Changing a minibinder against a stress-response A/B barrel protein

Target, a stress-response A/B barrel domain-containing protein from Bacteroidota: MIKHIVMFKITDAENIDDRLNKALKMKSVFDNLIERIDTIRFYEVGINSGNSDSAYDLVINSSFNTWSDLETYVKHPEHQEAIKLNKHIQKVKAVIDYEI

Starting minibinder, 67 residues: GIYLDEDAVFDAMYEDPEFREAVLDAVEEGDSDLFLSALVEYYGYYDEDFEERAFEIFDMFQFWYRV

The site on the target combined a helical stretch from Glu71 to Lys87, rich in charged residues, with neighboring strands carrying His4, Phe8 and Lys91 to Lys93. The binder's first and second helices lay against the helical stretch, while its fourth helix and terminal loop reached the strands. All structures and outcomes here were computed, not measured in a laboratory. Each trial made changes to the template, meaning the best binder design so far.

Trial 1. Phe10Asp replaced a first-helix ring that rested against the target's Gln80, Ile83, Lys84 and Lys87. For the binder carrying it, predicted association was strongly disfavored relative to the template. No reliable bound arrangement emerged, probably because a short, charged side chain could not cover the isoleucine and the hydrocarbon stems of the lysines.

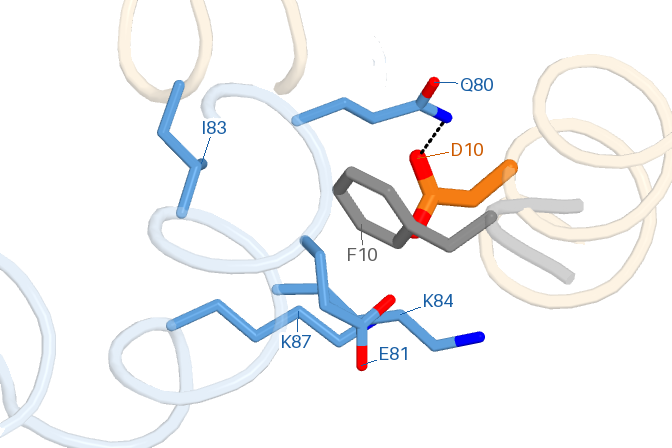
Phe10Asp, with the old side chain in gray, the new one in orange, and target residues including Gln80, Ile83, Lys84 and Lys87 in blue. Only one of the repeated predictions is pictured each time, with dashes for its possible hydrogen bonds; the discussion ignores those that don't recur across predictions.

Trial 2. Phe63Trp enlarged a fourth-helix ring that lay on the target's Lys91, Val92 and Lys93, at a position with a backbone hydrogen bond to Lys93. The change improved predicted affinity and was carried into the template. Tryptophan kept the same partners, so its broader ring may simply have covered the strand better, although the first helix lost some packing.

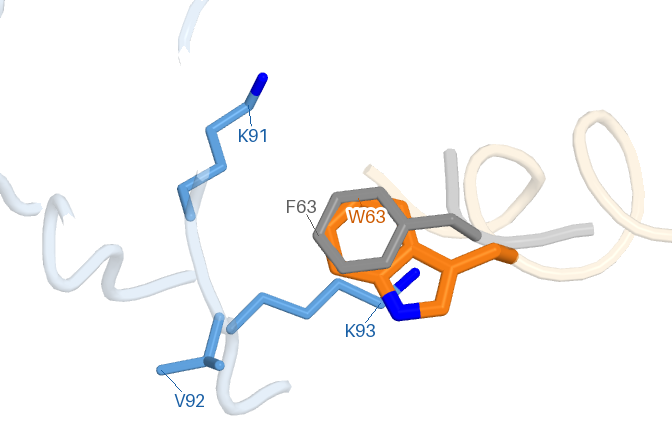
Phe63Trp beside target Lys91, Val92 and Lys93.

Trial 3. Glu6Tyr, Glu28Tyr and Val67Trp came together. The glutamates, in the first and second helices, had formed salt bridges with target Lys87 and Lys75 respectively, and the terminal valine had nestled against target Phe8, Phe30, Ile83 and Lys93. The computed verdict was highly detrimental, and the binder could not be placed with confidence. Lost charge pairs or crowding at the terminus could have been responsible.

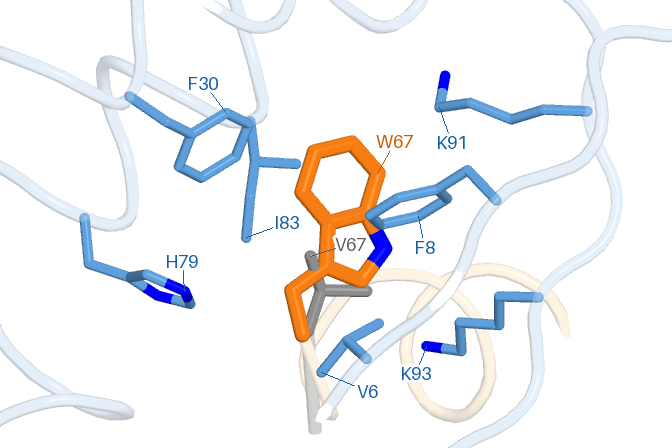
Val67Trp among target Phe8, Phe30, Ile83 and Lys93.

Trial 4. Tyr65Met exchanged a loop ring that touched target Val74 for a flexible chain. Against the template, it was predicted to lose on binding. Methionine contacted target Ile83 instead, while binder Glu6, Phe10 and Trp63 each gave up some packing. The tyrosine may have helped seat the binder as a whole.

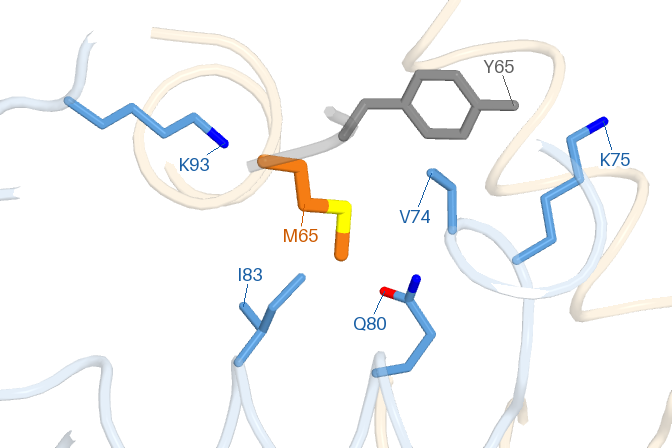
Tyr65Met near target Val74, Lys75, Gln80 and Ile83.

Trial 5. Arg66Gly removed a loop side chain that only grazed the target's His4, Val6, Leu70, Val74 and Val95. The modelled interface was much less stable afterward. Glycine brushed target Lys93, and binder Trp63 lost both its backbone hydrogen bond to that residue and its packing on target Lys91. A more flexible loop may have let the end of the binder slip.

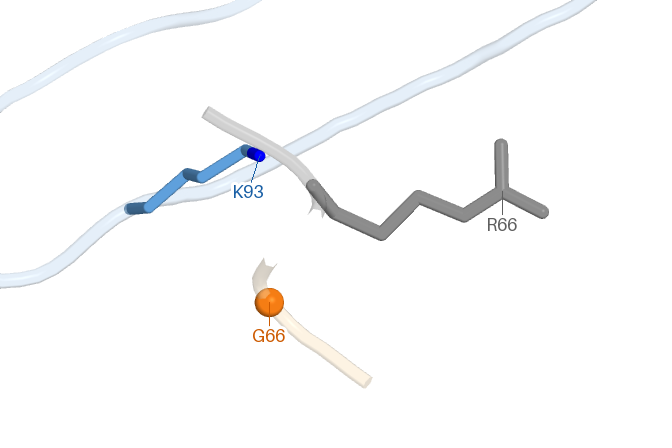
Arg66Gly near target Lys93, with the old binder laid onto the new pose.

Trial 6. Tyr65Leu put a branched side chain in place of the loop ring on target Val74. This variant was predicted to be a weaker binder than the template. Like methionine, leucine moved to target Ile83, and this time binder Glu28 lost its salt bridge to target Lys75. Hydrophobic character alone apparently did not replace tyrosine.

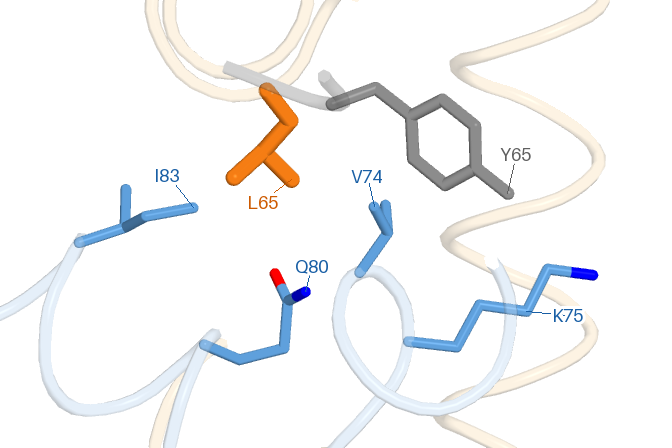
Tyr65Leu near target Val74, Lys75, Gln80 and Ile83.

Trial 7. Asp25Glu lengthened a second-helix acid that paired with target Lys75. Predicted association was on par with the template, which was retained. The glutamate found no lasting partner, suggesting that this salt bridge was dispensable, perhaps because binder Glu28 also reached the same lysine.

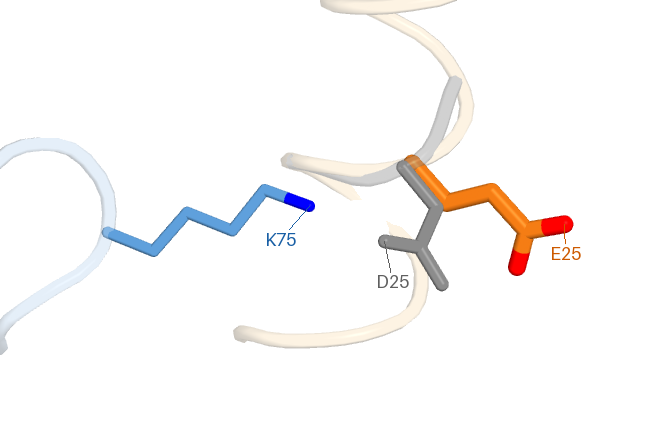
Asp25Glu beside target Lys75.

Trial 8. Phe10Trp, Glu28Phe and Val67Thr altered the ring on target Gln80, Ile83 and Lys84, an acid paired with target Lys75, and the valine beside target Phe8. Together they sharply weakened predicted affinity, leaving no dependable model of the complex. Threonine is close to valine in size, but its hydroxyl may have suited the nonpolar surroundings poorly. Either of the other changes could also have been the cause.

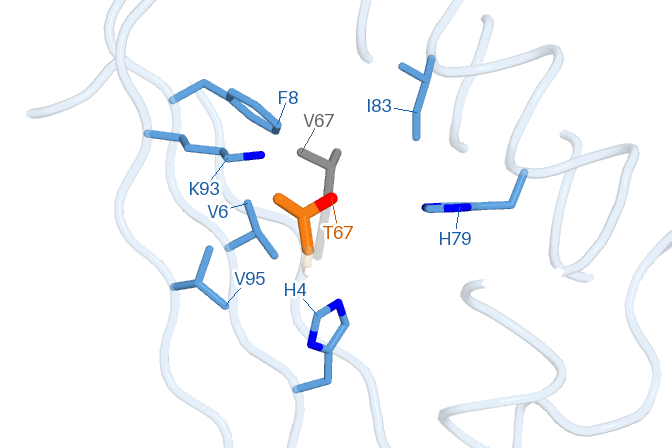
Val67Thr among target His4, Val6, Phe8, Ile83 and Lys93.

Trial 9. Glu6Leu, Tyr14Leu and Val67Ala were combined. Binder Glu6 had paired with target Lys87, and the valine had rested by target Phe8. Tyr14, in the binder's first helix, had lain on target Pro77 and Glu81 and hydrogen-bonded to Glu78. The computed verdict was severely detrimental, with no trustworthy placement. Leucine can make neither polar interaction and alanine fills less space, so several losses may have added up.

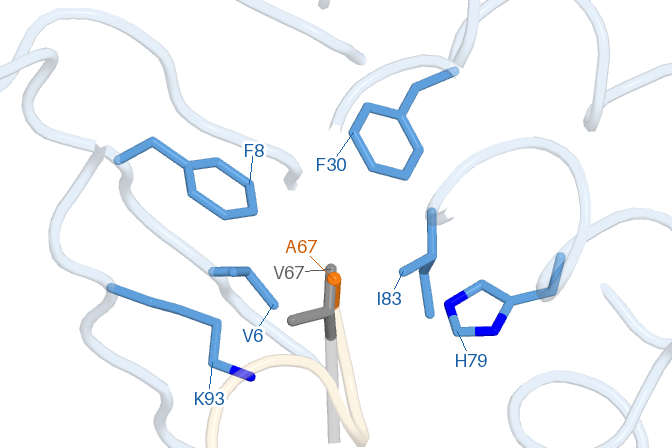
Val67Ala among target Phe8, Phe30, Ile83 and Lys93.

Trial 10. Glu6Asp shortened the acid paired with target Lys87, Gln62Asp altered a fourth-helix residue with no persistent target contact, and Arg66Gly removed the lightly touching loop arginine. Against the template, the trio was predicted to win on binding by a wide margin, and all three were carried forward. Binder Asp6 kept the salt bridge, Asp62 had no regular partner, and Gly66 only skimmed the target. Binder Phe10 regained target Lys87, while Trp64 traded that lysine for target Phe8. Because Arg66Gly alone had fared badly, one or both aspartates evidently mattered, though the contacts did not show how.

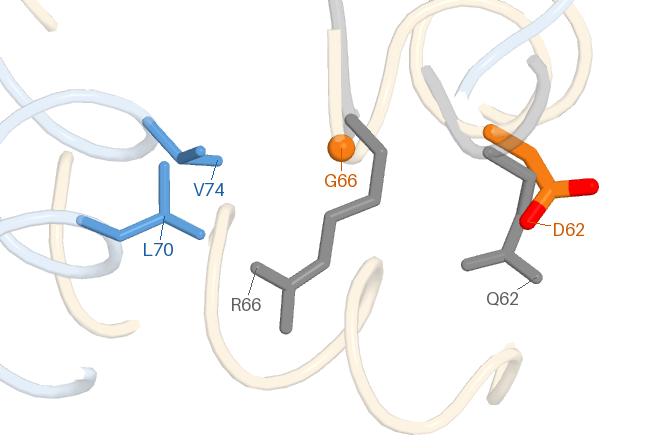
Arg66Gly and Gln62Asp with target Leu70 and Val74.

Trial 11. Asp11Glu, Glu21Asp and Trp63Asp changed a first-helix acid paired with target Lys84, a second-helix acid without a regular partner, and the ring on target Lys91 to Lys93. The resulting interface was predicted to be far less stable. Binder Glu11 lost the salt bridge, Asp63 kept only the backbone hydrogen bond, and neighboring Trp64 lost much of its packing. Uncovering the strand was a plausible cause, though it was not isolated here.

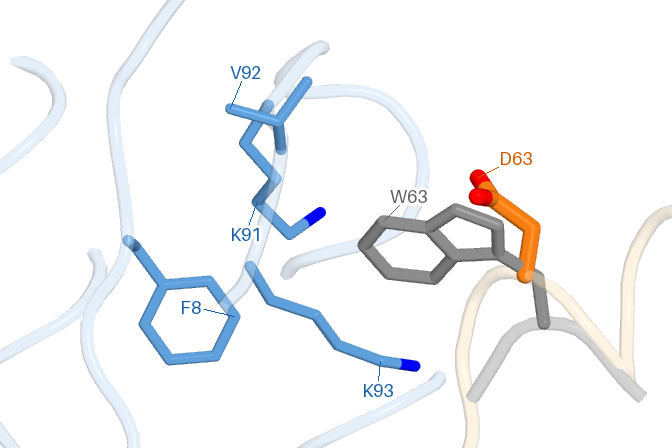
Trp63Asp beside target Phe8, Lys91, Val92 and Lys93.

Trial 12. Arg20Gln replaced a second-helix arginine that leaned on target Pro77. The variant was computed to be a much weaker binder than the template, and its position on the target became uncertain. Arginine's reach or charge may have mattered, but its modest contact did not explain so large an effect.

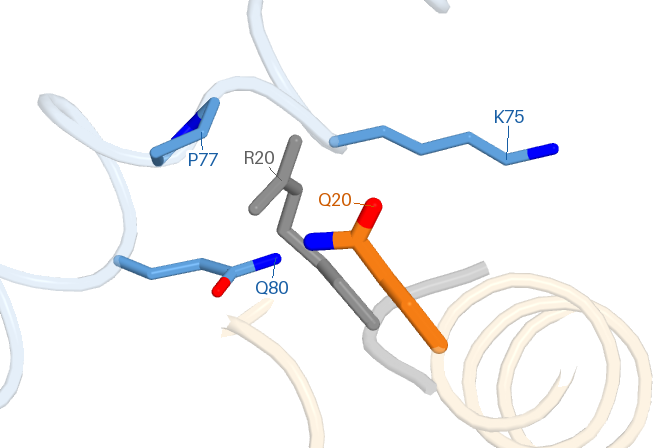
Arg20Gln near target Lys75, Pro77 and Gln80.

Trial 13. Phe10Trp, Tyr14Arg and Trp64Arg changed both first-helix rings on the target's helical stretch, along with a fourth-helix tryptophan set against target Phe8, Ile83, Asn86 and Lys91. Predicted association was heavily disfavored relative to the template, and no convincing complex formed. Arginine at binder position 64 would bring positive charge to a partly nonpolar patch flanked by lysines, which may have contributed.

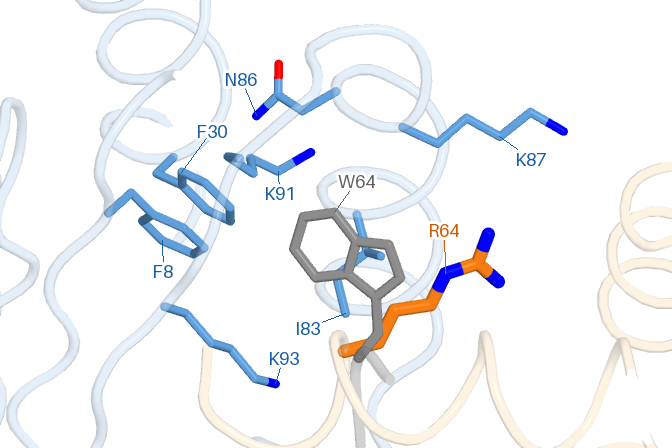
Trp64Arg among target Phe8, Ile83, Asn86, Lys87 and Lys91.

Trial 14. Glu28Lys reversed a charge lying between target Glu71 and Lys75, Phe55Tyr altered a fourth-helix residue with no sustained target contact, and Trp63Phe shrank the ring on target Lys91 to Lys93. The set greatly weakened predicted affinity. Binder Lys28 paired with target Glu71 instead of Lys75, Tyr55 still had no partner, and Phe63 missed target Val92. The smaller ring probably contributed, in keeping with trial 2.

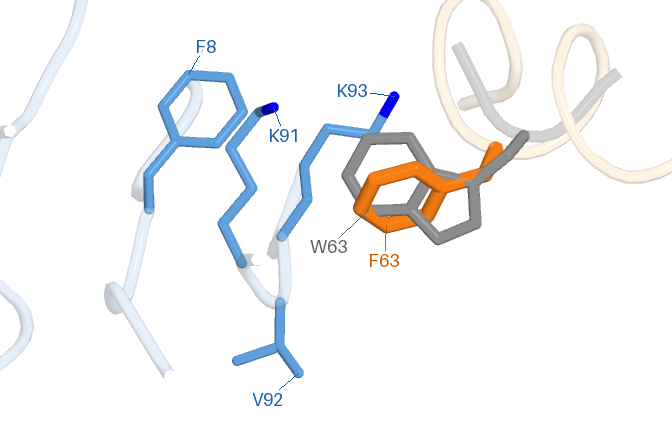
Trp63Phe beside target Phe8, Lys91, Val92 and Lys93.

Trial 15. Trp63Gln, made alone, put a polar amide in place of the ring covering target Lys91, Val92 and Lys93. The computed verdict was strongly detrimental. The backbone hydrogen bond survived, but the packing disappeared and the second helix's contacts shifted. This suggested that the position needed a broad side chain as well as its backbone bond.

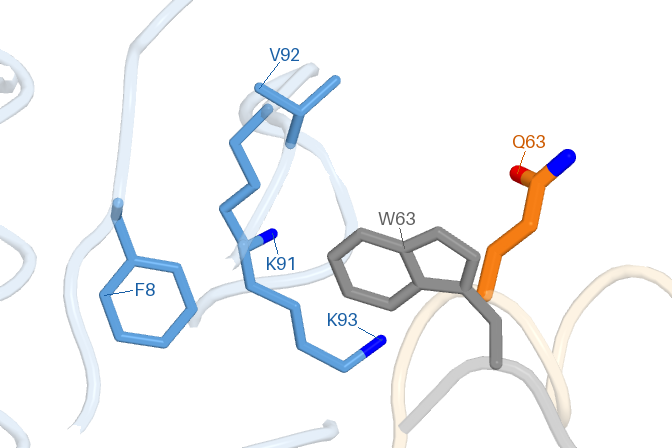
Trp63Gln beside target Phe8, Lys91, Val92 and Lys93.

Trial 16. Asp6Glu, Tyr14Arg and Trp63Phe altered the acid on target Lys87, the tyrosine on target Pro77, Glu78 and Glu81, and the strand-covering tryptophan. Against the template, they were predicted to lose heavily on binding. Binder Glu6 touched the lysine without a salt bridge, and Phe63 kept the tryptophan's partners. Binder Arg14 paired with target Glu81 but sat near the like charge of target Lys84. The new charge pair apparently could not offset the combined losses.

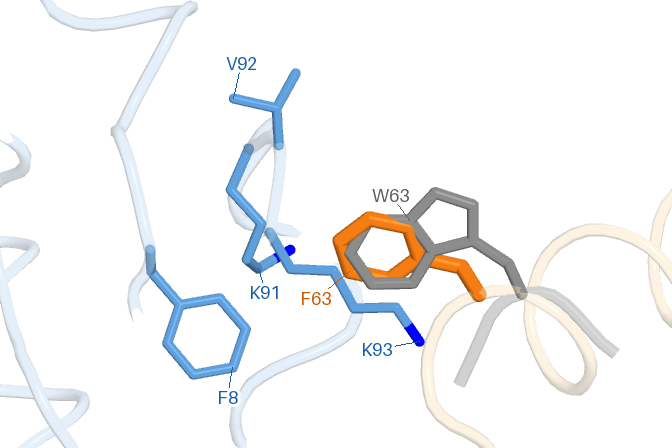
Trp63Phe with target Phe8 and Lys91 to Lys93.

Trial 17. Phe10Leu, Arg20Pro and Trp64Tyr changed two rings that both touched target Ile83, plus the arginine on target Pro77. The interface was expected to be much less stable, and no binding geometry could be assigned with confidence. Smaller side chains may have left the isoleucine poorly covered, and proline may have distorted the second helix, but these effects could not be separated.

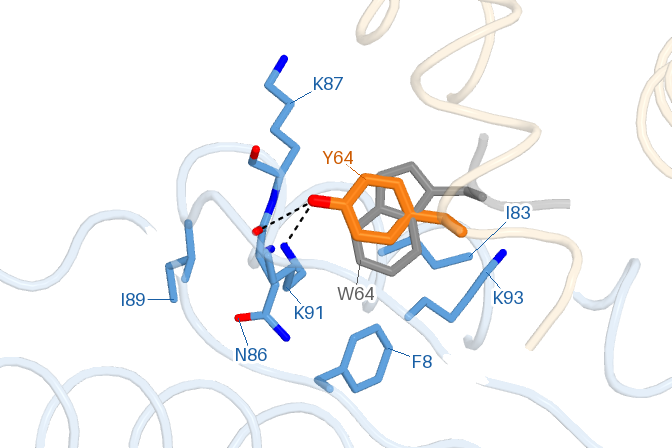
Trp64Tyr among target Phe8, Ile83, Asn86 and Lys91.

Trial 18. Gly66Asn added a side chain where the loop skimmed target His4, Val74 and Val95. This variant was predicted to be a far weaker binder than the template. Asparagine gained a hydrogen bond to target Asp97, and binder Trp64 regained target Lys87, so the contacts did not explain the result. In this template, the loop may have needed a backbone shape that glycine adopts more easily.

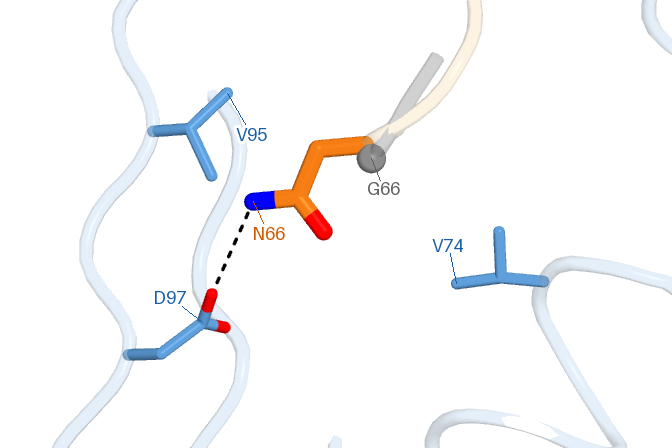
Gly66Asn near target Val74, Val95 and Asp97.

Trial 19. Asp11Glu, Met13Phe and Gly66Ser enlarged the acid paired with target Lys84, a first-helix methionine on target Gln80, and the lightly touching loop glycine. Predicted association was strongly disfavored relative to the template, with no well-defined bound position. A restricted loop would fit the asparagine result, but added bulk on the first helix was also a possible cause.

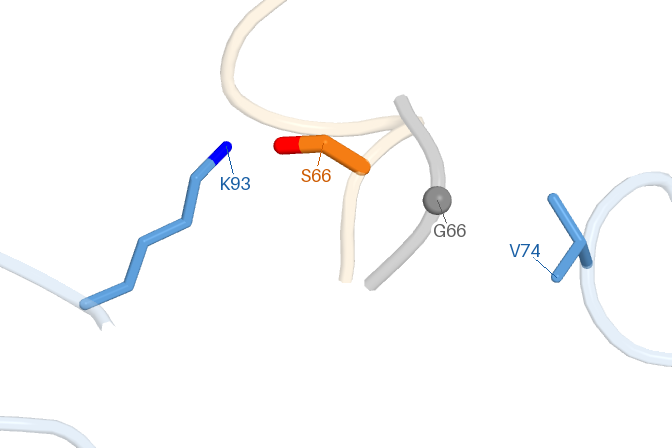
Gly66Ser near target Val74 and Lys93, with the variant laid onto the earlier design's pose.

The best design overall came from trial 10. It carried Glu6Asp, Gln62Asp, Phe63Trp and Arg66Gly, had a confidently modelled interface, and was predicted to bind far better than the starting design.

Final sequence: GIYLDDDAVFDAMYEDPEFREAVLDAVEEGDSDLFLSALVEYYGYYDEDFEERAFEIFDMFDWWYGV

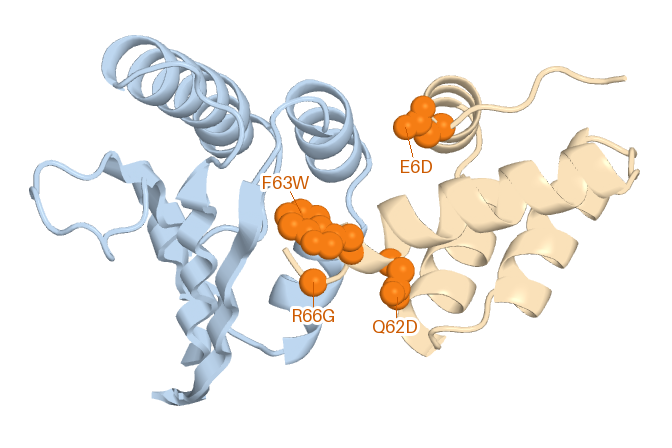
The whole final complex, with the target in pale blue, the binder in pale orange, and side chains that differ from the start as orange spheres.

For this target, the predictions favored aromatic cover on both parts of the site. The clearest case was tryptophan at binder position 63, over target Lys91 to Lys93, where phenylalanine did less well and glutamine far less well. Single changes also supported binder Phe10 against target Ile83 and the nearby lysines, Tyr65 against target Val74, and Arg20 against target Pro77. Binder Tyr14, Trp64 and the compact, nonpolar Val67 appeared worth keeping, although they were only changed in combinations.

Around these residues, the favored design set acids at binder positions 6, 7, 11, 25 and 28 opposite the target's Lys75, Lys84 and Lys87, though the salt bridge from position 25 seemed expendable. Binder Gly66 was favored only in the company of Asp6 and Asp62. The predictions argued against putting charged or small polar residues in place of the interface rings, using methionine or leucine at position 65, and assuming that a new hydrogen bond or salt bridge would make a better design.